Target, DUF4387 domain-containing protein: MTSTLGEVAELVRSKNAGPFWLTIDVFLANVDDYARVVGSPLTDAAFIADTYQVAADSVRIFTLPHLNAVKVSVPRPSVQGSLYDTDLHAGQQYVALLGTIID

Starting minibinder, the first template: GLYIEEDEDIWIISAEAKSGDYAVAFFFKNPDGSVYVEVFVLIDGEIKEEDYDIPDEEEALEFLEEIEEEFEELINN

In silico complex, binder last:
């Protein structure tokens, strides 16, 4: 079965984790969907690094089976609150991941 | 049980009770020495979240001790 992250996840969100980290949380409704997402590119540091244009060794991925959740954190590539930061609170940064293919 | 993990920039503490209740806290270390803390608590199937901005590592370690005590209470109940 092939789906996208946006179709499978109960919630995908992004936010600042302090002034220097961006974090993306993915919440799944059940253990089966959680396992599918854990086995996807969402947990591949190289894929995440390419998506957010950061070094692969700066990517932090946390699988949280008790919460049926995956947390992905990366350094922010730009200074929060600059005049050109169109997403000051990082609320739209998750959109880049919604098309991720989930087997 | 009570579990503590450390990545280079992120400390993680978690606890699981026999009831299935669970808690985890992430301590994100920033280059300026400040620490952002995000706490998730799962009680009776409901997730609650809190976050904290802490100005330096010394205060963050004091907060970690408070979190350890709270998580130990979760385990023992």
């Amino acid at each position: 079965m092939t789906s996208t992250l946006g179709e499978v996840a109960e919630l995908v969100r992004s936010k600042n984790a302090g002034p220097f980290w961006l974090t993306i949380d993915v919440f799944l409704a059940n253990v089966d969907d959680y396992a599918r997402v854990v086995g996807s590119p969402l947990t591949d540091a190289a894929f995440i690094a390419d998506t957010y244009q950061v070094a692969a060794d700066s990517v932090r991925i946390f699988t949280l089976p008790h919460l049926n959740a995956v947390k992905v954190s990366v350094p922010r590539p730009s200074v929060q609150g600059s005049l050109y930061d169109t997403d000051l609170h990082a609320g739209q940064q998750y959109v880049a991941l919604l098309g991720t293919i989930i087997d | 049980g009570l579990y503590i993990e450390e990545d280079e920039d992120i400390w993680i503490i978690s606890a699981e009770a026999k009831s299935g209740d669970y808690a985890v806290a992430f301590f994100f270390k920033n280059p300026d020495g400040s620490v952002y803390v995000e706490v998730f608590v799962l009680i009776d199937g409901e997730i609650k979240e809190e976050d904290y901005d802490i100005p330096d590592e010394e205060e963050a370690l004091e907060f970690l001790e408070e979190i350890e005590e709270e998580f130990e209470e979760l385990i023992n109940n």

All structures and binding changes described here are computational predictions, not laboratory measurements.

## Trial 1: D9L/N30S/Y36H

D9L/N30S/Y36H is predicted to boost binding and becomes the template. In a binder loop, Leu9 keeps the contact with target Trp21 but gives up the aspartate's salt bridge to target Arg60. On strand 3, Ser30 retains target Pro19 and releases Phe20, while His36 on strand 4 lies against target Ala17 and Gly18, as the tyrosine does. Elsewhere, binder Ile10 reaches target Trp21 and binder Asp51 pairs with target Lys15. These additions may outweigh the losses, but no single mutation can be credited.

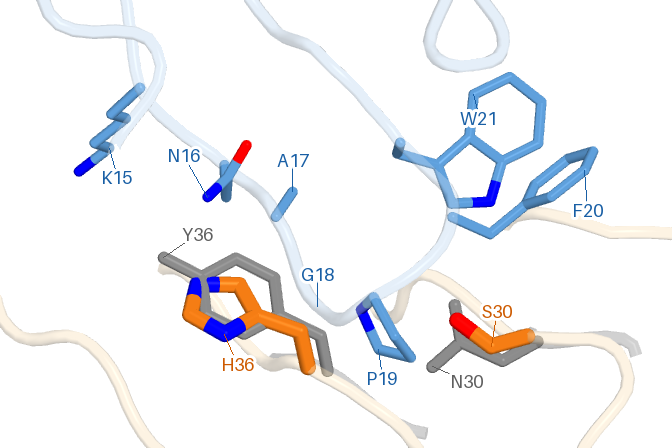
Y36H and N30S near target Ala17, Gly18, Pro19 and Phe20, with old side chains in gray, new ones in orange and target residues in blue. Throughout, dashed lines are the polar contacts of just the one model drawn; the text goes by what most predictions agree on, which may be fewer bonds.

## Trial 2: L9I/I12F/F26Y

Predicted affinity falls sharply with L9I/I12F/F26Y, so the template stays. In the template, binder Leu9 rests on target Trp21, and binder Ile12 and Phe26 both meet target Phe62. The variant cannot be placed reliably on the target. Crowding around that phenylalanine is one possible cause.

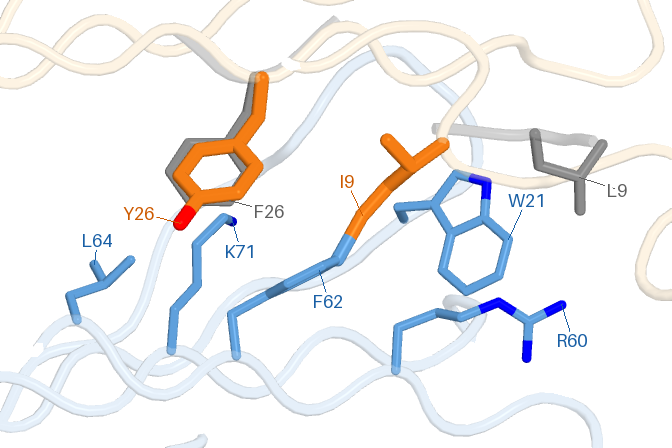
F26Y and L9I with target Trp21, Arg60, Phe62, Leu64 and Lys71.

## Trial 3: I12T

I12T is predicted to be advantageous and is carried forward. On binder strand 2, isoleucine sits against target Phe62, whereas the smaller, more polar threonine only grazes it. A large hydrophobic side chain seems unnecessary here, though the contacts do not explain the gain.

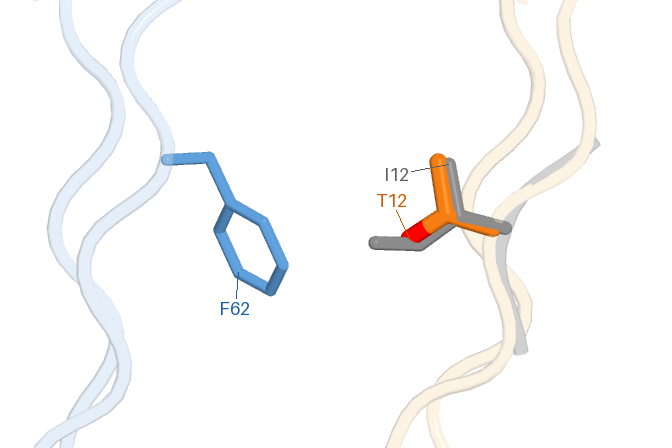
I12T beside target Phe62.

## Trial 4: K29L

K29L leaves predicted binding essentially unchanged and is not adopted. This strand 3 position hydrogen-bonds to target Trp21 through its backbone, which leucine does just as lysine does. That probably explains why the side chain matters little.

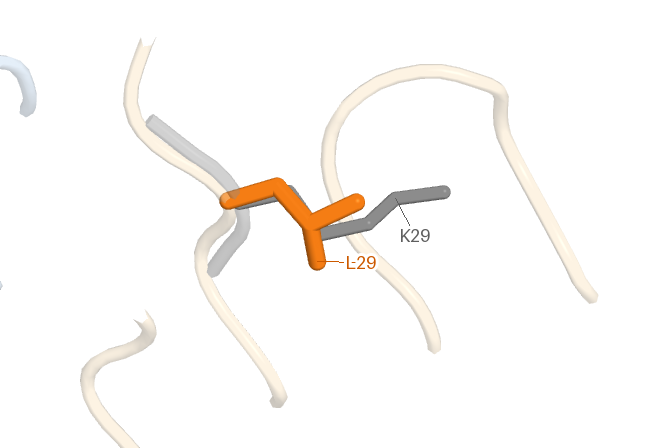
K29L, with no target residue close enough to be drawn.

## Trial 5: I10V

I10V is predicted to diminish binding, and the template keeps Ile10. From strand 2, the isoleucine spans target Trp21, Arg60 and Phe62. Valine, one carbon smaller, no longer reaches the arginine. A new contact between binder Phe28 and target Ser73 apparently does not make up for the shorter reach.

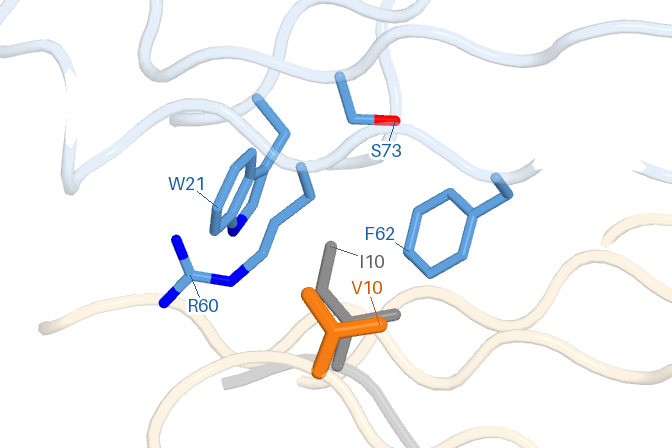
I10V with target Trp21, Arg60, Phe62 and Ser73.

## Trial 6: E16D/D32N/E38D

With E16D/D32N/E38D, predicted affinity falls, and the set is dropped. Binder Asp16 still touches target His66 but loses the hydrogen bond. On strand 4, Asp38 keeps salt bridges to target Lys15 and Lys71 but not Arg13. In a binder loop, Asn32 trades a faint contact with target Pro19 for packing against Phe20, and binder Glu49 now sits near the like-charged target Asp25. Shortening the glutamates plausibly weakens their polar interactions, but the effects cannot be separated.

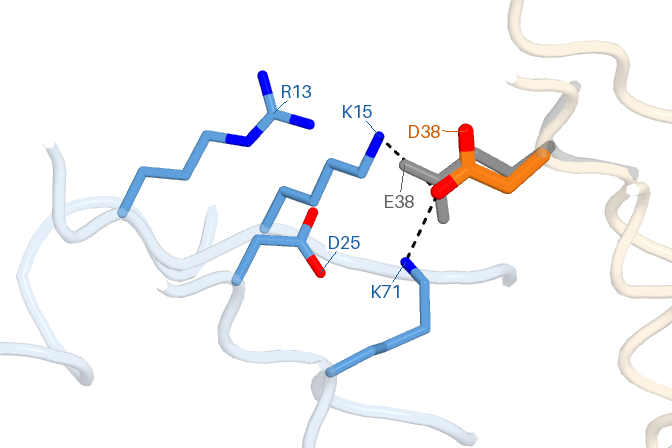
E38D among target Arg13, Lys15, Asp25 and Lys71.

## Trial 7: F26Y

F26Y alone is predicted to be severely damaging and is not kept. Binder Phe26, on strand 3, nestles against target Phe62, Leu64 and Lys71; with tyrosine, no dependable bound arrangement emerges. The added hydroxyl may lack room or a hydrogen-bonding partner in this largely nonpolar spot. This mutation could by itself account for trial 2.

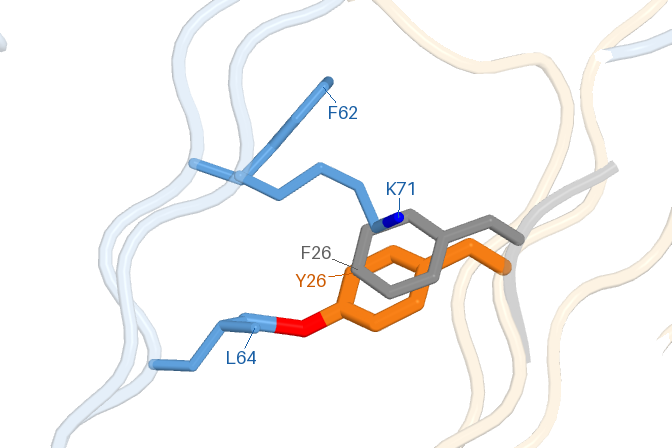
F26Y with target Phe62, Leu64 and Lys71.

## Trial 8: H36M

H36M is predicted to be tolerated, without gain, so the template retains His36. Methionine covers target Ala17 and Gly18 as histidine does, suggesting that a ring is not required. Binder Phe40 loses touch with target Lys71 at no evident net cost.

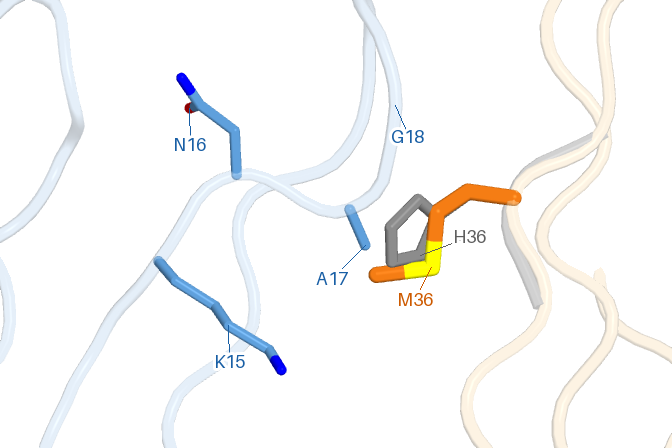
H36M alongside target Lys15, Asn16, Ala17 and Gly18.

## Trial 9: D7N/Y22N/D32L

D7N/Y22N/D32L is predicted to diminish binding, leaving the template as it is. At binder loop position 7, the salt bridge to target Arg60 becomes a hydrogen bond from a neutral amide. On strand 3, Asn22 keeps the tyrosine's contact with target His66 but not with Leu67. Binder Leu32 makes no lasting contact, where aspartate brushes target Pro19. Lost charge pairing and lost hydrophobic cover could both contribute.

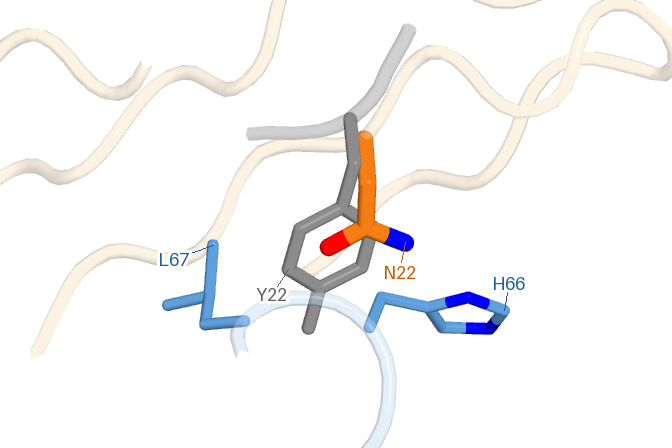
Y22N next to target His66 and Leu67.

## Trial 10: E38L

Predicted affinity falls steeply with E38L, which is discarded. Binder Glu38 forms salt bridges with target Arg13, Lys15 and Lys71, despite the nearby target Asp25. The leucine variant has no trustworthy placement, probably because a nonpolar side chain leaves this positive cluster without its central countercharge.

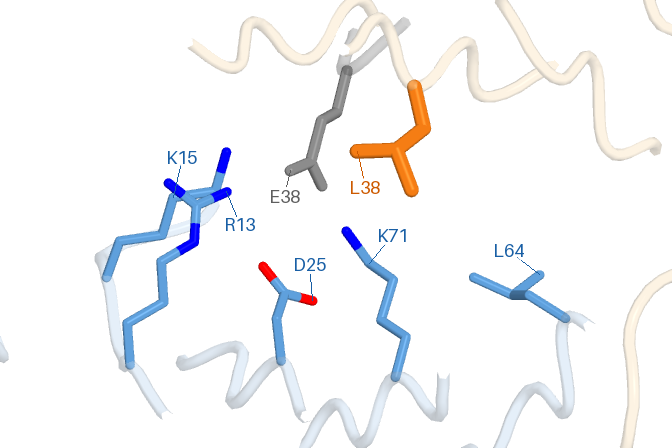
E38L with target Arg13, Lys15, Asp25, Leu64 and Lys71.

## Trial 11: F26L

F26L is predicted to diminish binding greatly, and Phe26 stays in the template. Leucine still meets target Phe62 and Lys71 but misses Leu64, and binder Glu49 ends up near the like-charged target Asp25. Taken with F26Y, this suggests a site closely matched to phenylalanine, which leucine underfills.

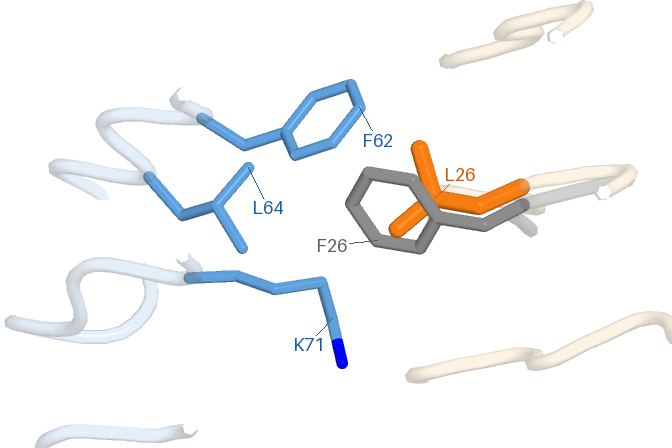
F26L with target Phe62, Leu64 and Lys71.

## Trial 12: L9R/Y22I/F40H

L9R/Y22I/F40H is predicted to be highly damaging and is set aside. Binder Arg9 preserves the contact with target Trp21, while binder Ile22 holds target His66 but loses Leu67. On strand 4, Phe40 lies against target Phe27, Leu67 and Lys71, whereas histidine only skims target Arg13, Leu67 and Lys71. Binder Ile47 also parts from target Leu67, and binder Glu38 from target Arg13. Uncovering the hydrophobic patch around target Leu67 is a likely cause, though no mutation is isolated.

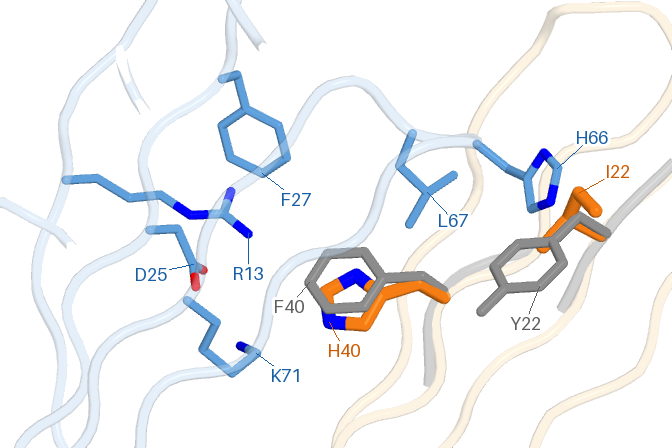
F40H and Y22I near target Arg13, Phe27, His66, Leu67 and Lys71.

## Trial 13: I10T

I10T lowers predicted affinity and is not retained. Threonine keeps target Trp21 and Arg60 but loses Phe62. Neighbouring contacts shift: binder Leu9 gains target Arg60 and binder Phe28 gains target Phe62 and Ser73, while binder Ser30 and Phe40 lose target Pro19 and Phe27, respectively. Like valine, threonine seems too small to span the surface that isoleucine covers.

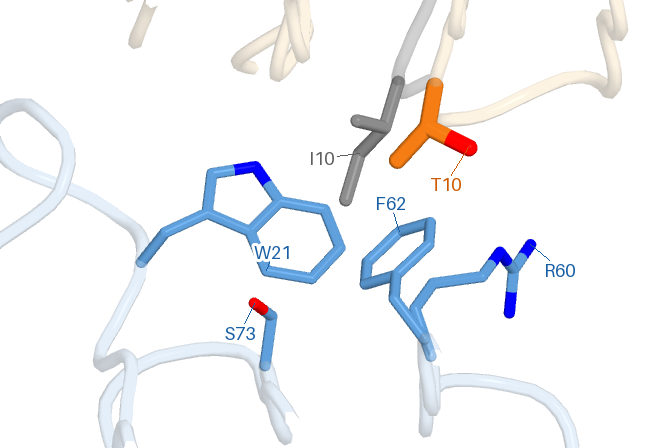
I10T with target Trp21, Arg60, Phe62 and Ser73.

## Trial 14: K29L/I47L/I67V

Predicted affinity rises with K29L/I47L/I67V, which becomes the template. Binder Leu29 keeps the backbone hydrogen bond to target Trp21. On strand 5, Leu47 lightly touches target Phe27 and Leu67, replacing isoleucine's firmer contact with the latter. The binder's own position 67, in its helix, has no persistent target contact before or after, and binder Phe40 loses target Phe27. These contacts do not explain the improvement. K29L alone is neutral in trial 4, so the other mutations or the combination may be responsible.

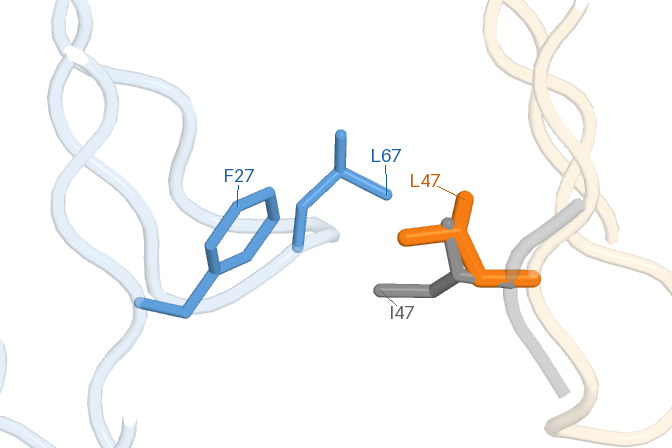
I47L beside target Phe27 and Leu67.

## Trial 15: H36V

H36V is predicted to be damaging, so the template keeps His36. Valine still contacts target Ala17 and Gly18, but binder Glu38, on the same strand, loses its salt bridge to target Arg13. Since methionine is tolerated, valine's short, beta-branched shape may fit less well here, although its own contacts do not show why.

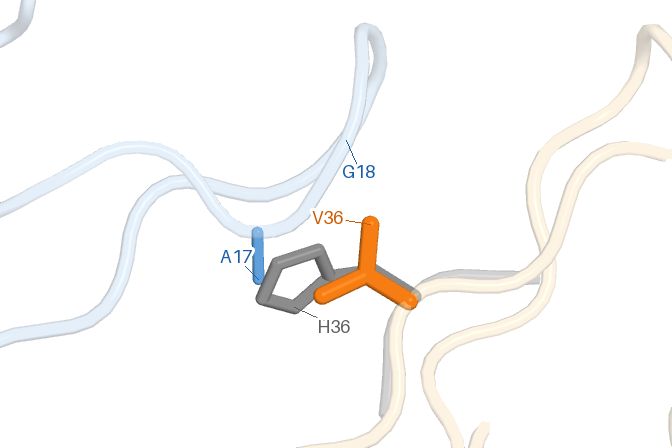
H36V against target Ala17 and Gly18.

## Trial 16: F28I

F28I brings a large fall in predicted affinity and is dropped. From strand 3, Phe28 bridges target Ala17 and Trp21; isoleucine reaches only the tryptophan. Binder Ile10 also loses target Trp21, and binder Ser30 shifts from target Pro19 to Phe20. Binder Asp32 and Leu47 settle against target Phe20 and Leu67, respectively, without rescuing the result. The broad aromatic ring probably both fills this space and helps position its neighbours.

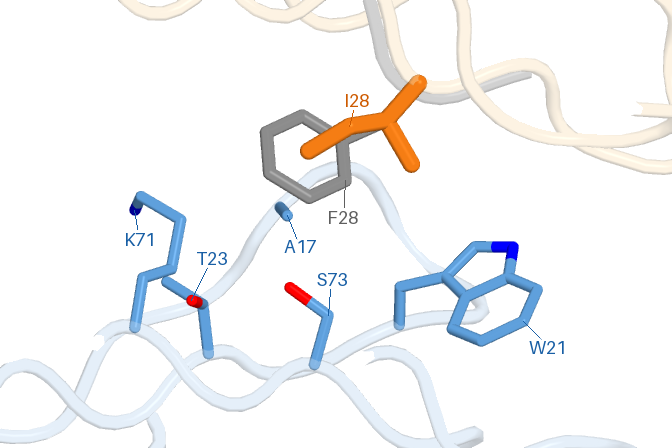
F28I with target Ala17, Trp21, Thr23, Lys71 and Ser73.

## Trial 17: L29I

L29I is predicted to be neutral, and Leu29 remains in the template. The backbone hydrogen bond to target Trp21 again survives a change of side chain. Binder Glu38 gains packing against target Lys15 and loses its salt bridge to target Arg13, suggesting that this particular bridge is not essential.

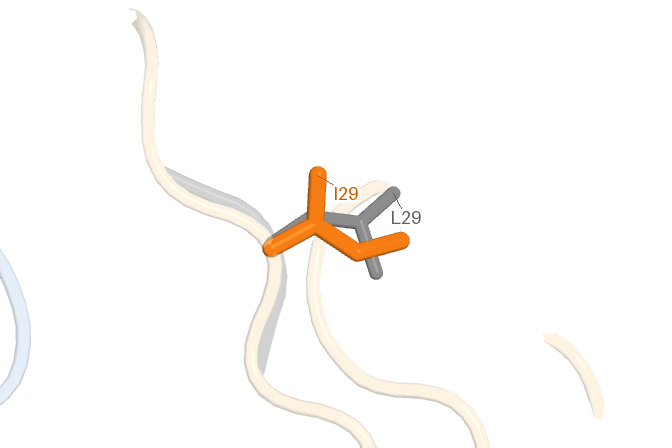
L29I, with no target residue near enough to be shown.

## Trial 18: P31I/S34P/E38R

P31I/S34P/E38R is predicted to diminish binding drastically and is not adopted. In the template, loop residue Pro31 leans on target Phe20, binder Ser34 grazes target Pro19, and binder Glu38 pairs with target Arg13, Lys15 and Lys71. The variant yields no reliable complex. Charge repulsion at binder Arg38 would be consistent with E38L, but removing the loop proline or putting one into strand 4 could also distort the binder.

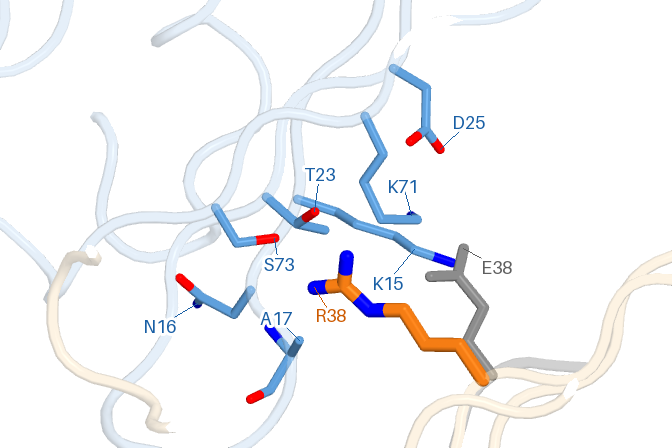
E38R overlaid on the template's pose, near target Lys15, Thr23, Asp25 and Lys71.

## What the target wants

The best design carries D9L/I12T/K29L/N30S/Y36H/I47L/I67V, from trials 1, 3 and 14. It is predicted to bind far better than the starting minibinder, and its interface is modelled with confidence.

Final sequence: GLYIEEDELIWTISAEAKSGDYAVAFFFLSPDGSVHVEVFVLIDGELKEEDYDIPDEEEALEFLEEVEEEFEELINN

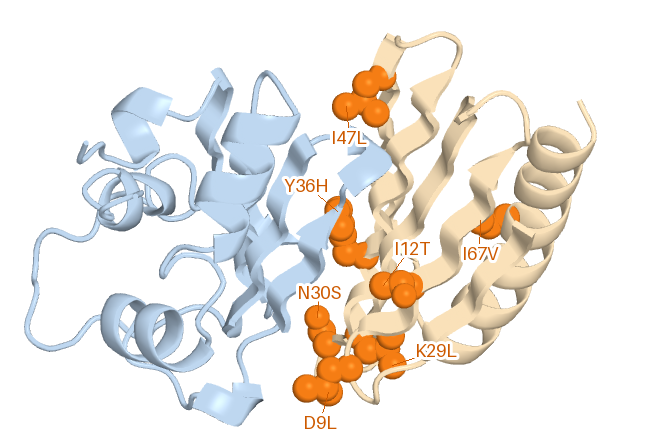
The whole final complex, with the target in pale blue, the binder in pale orange and side chains that differ from the start as orange spheres.

The predictions favor a binder sheet that combines closely fitted hydrophobic side chains with a well-placed acid. The clearest requirements on the binder are Phe26 against target Phe62, Leu64 and Lys71; Phe28 across target Ala17 and Trp21; and Glu38 facing target Arg13, Lys15 and Lys71. Binder position 10 favors isoleucine, which can span target Trp21, Arg60 and Phe62.

Combined mutations give less direct support for keeping binder Tyr22 and Phe40 around target Leu67, binder Asp7 paired with target Arg60, and binder Glu16 hydrogen-bonded to target His66. There is more freedom at binder position 29, which interacts through its backbone and accepts lysine, leucine or isoleucine. Binder position 36 takes histidine or methionine, and position 12 favors threonine over isoleucine.

On the binder, the predictions argue against adding a hydroxyl to Phe26, replacing Phe26 or Phe28 with a smaller aliphatic residue, shrinking Ile10, placing valine at position 36, or removing the negative charge of Glu38.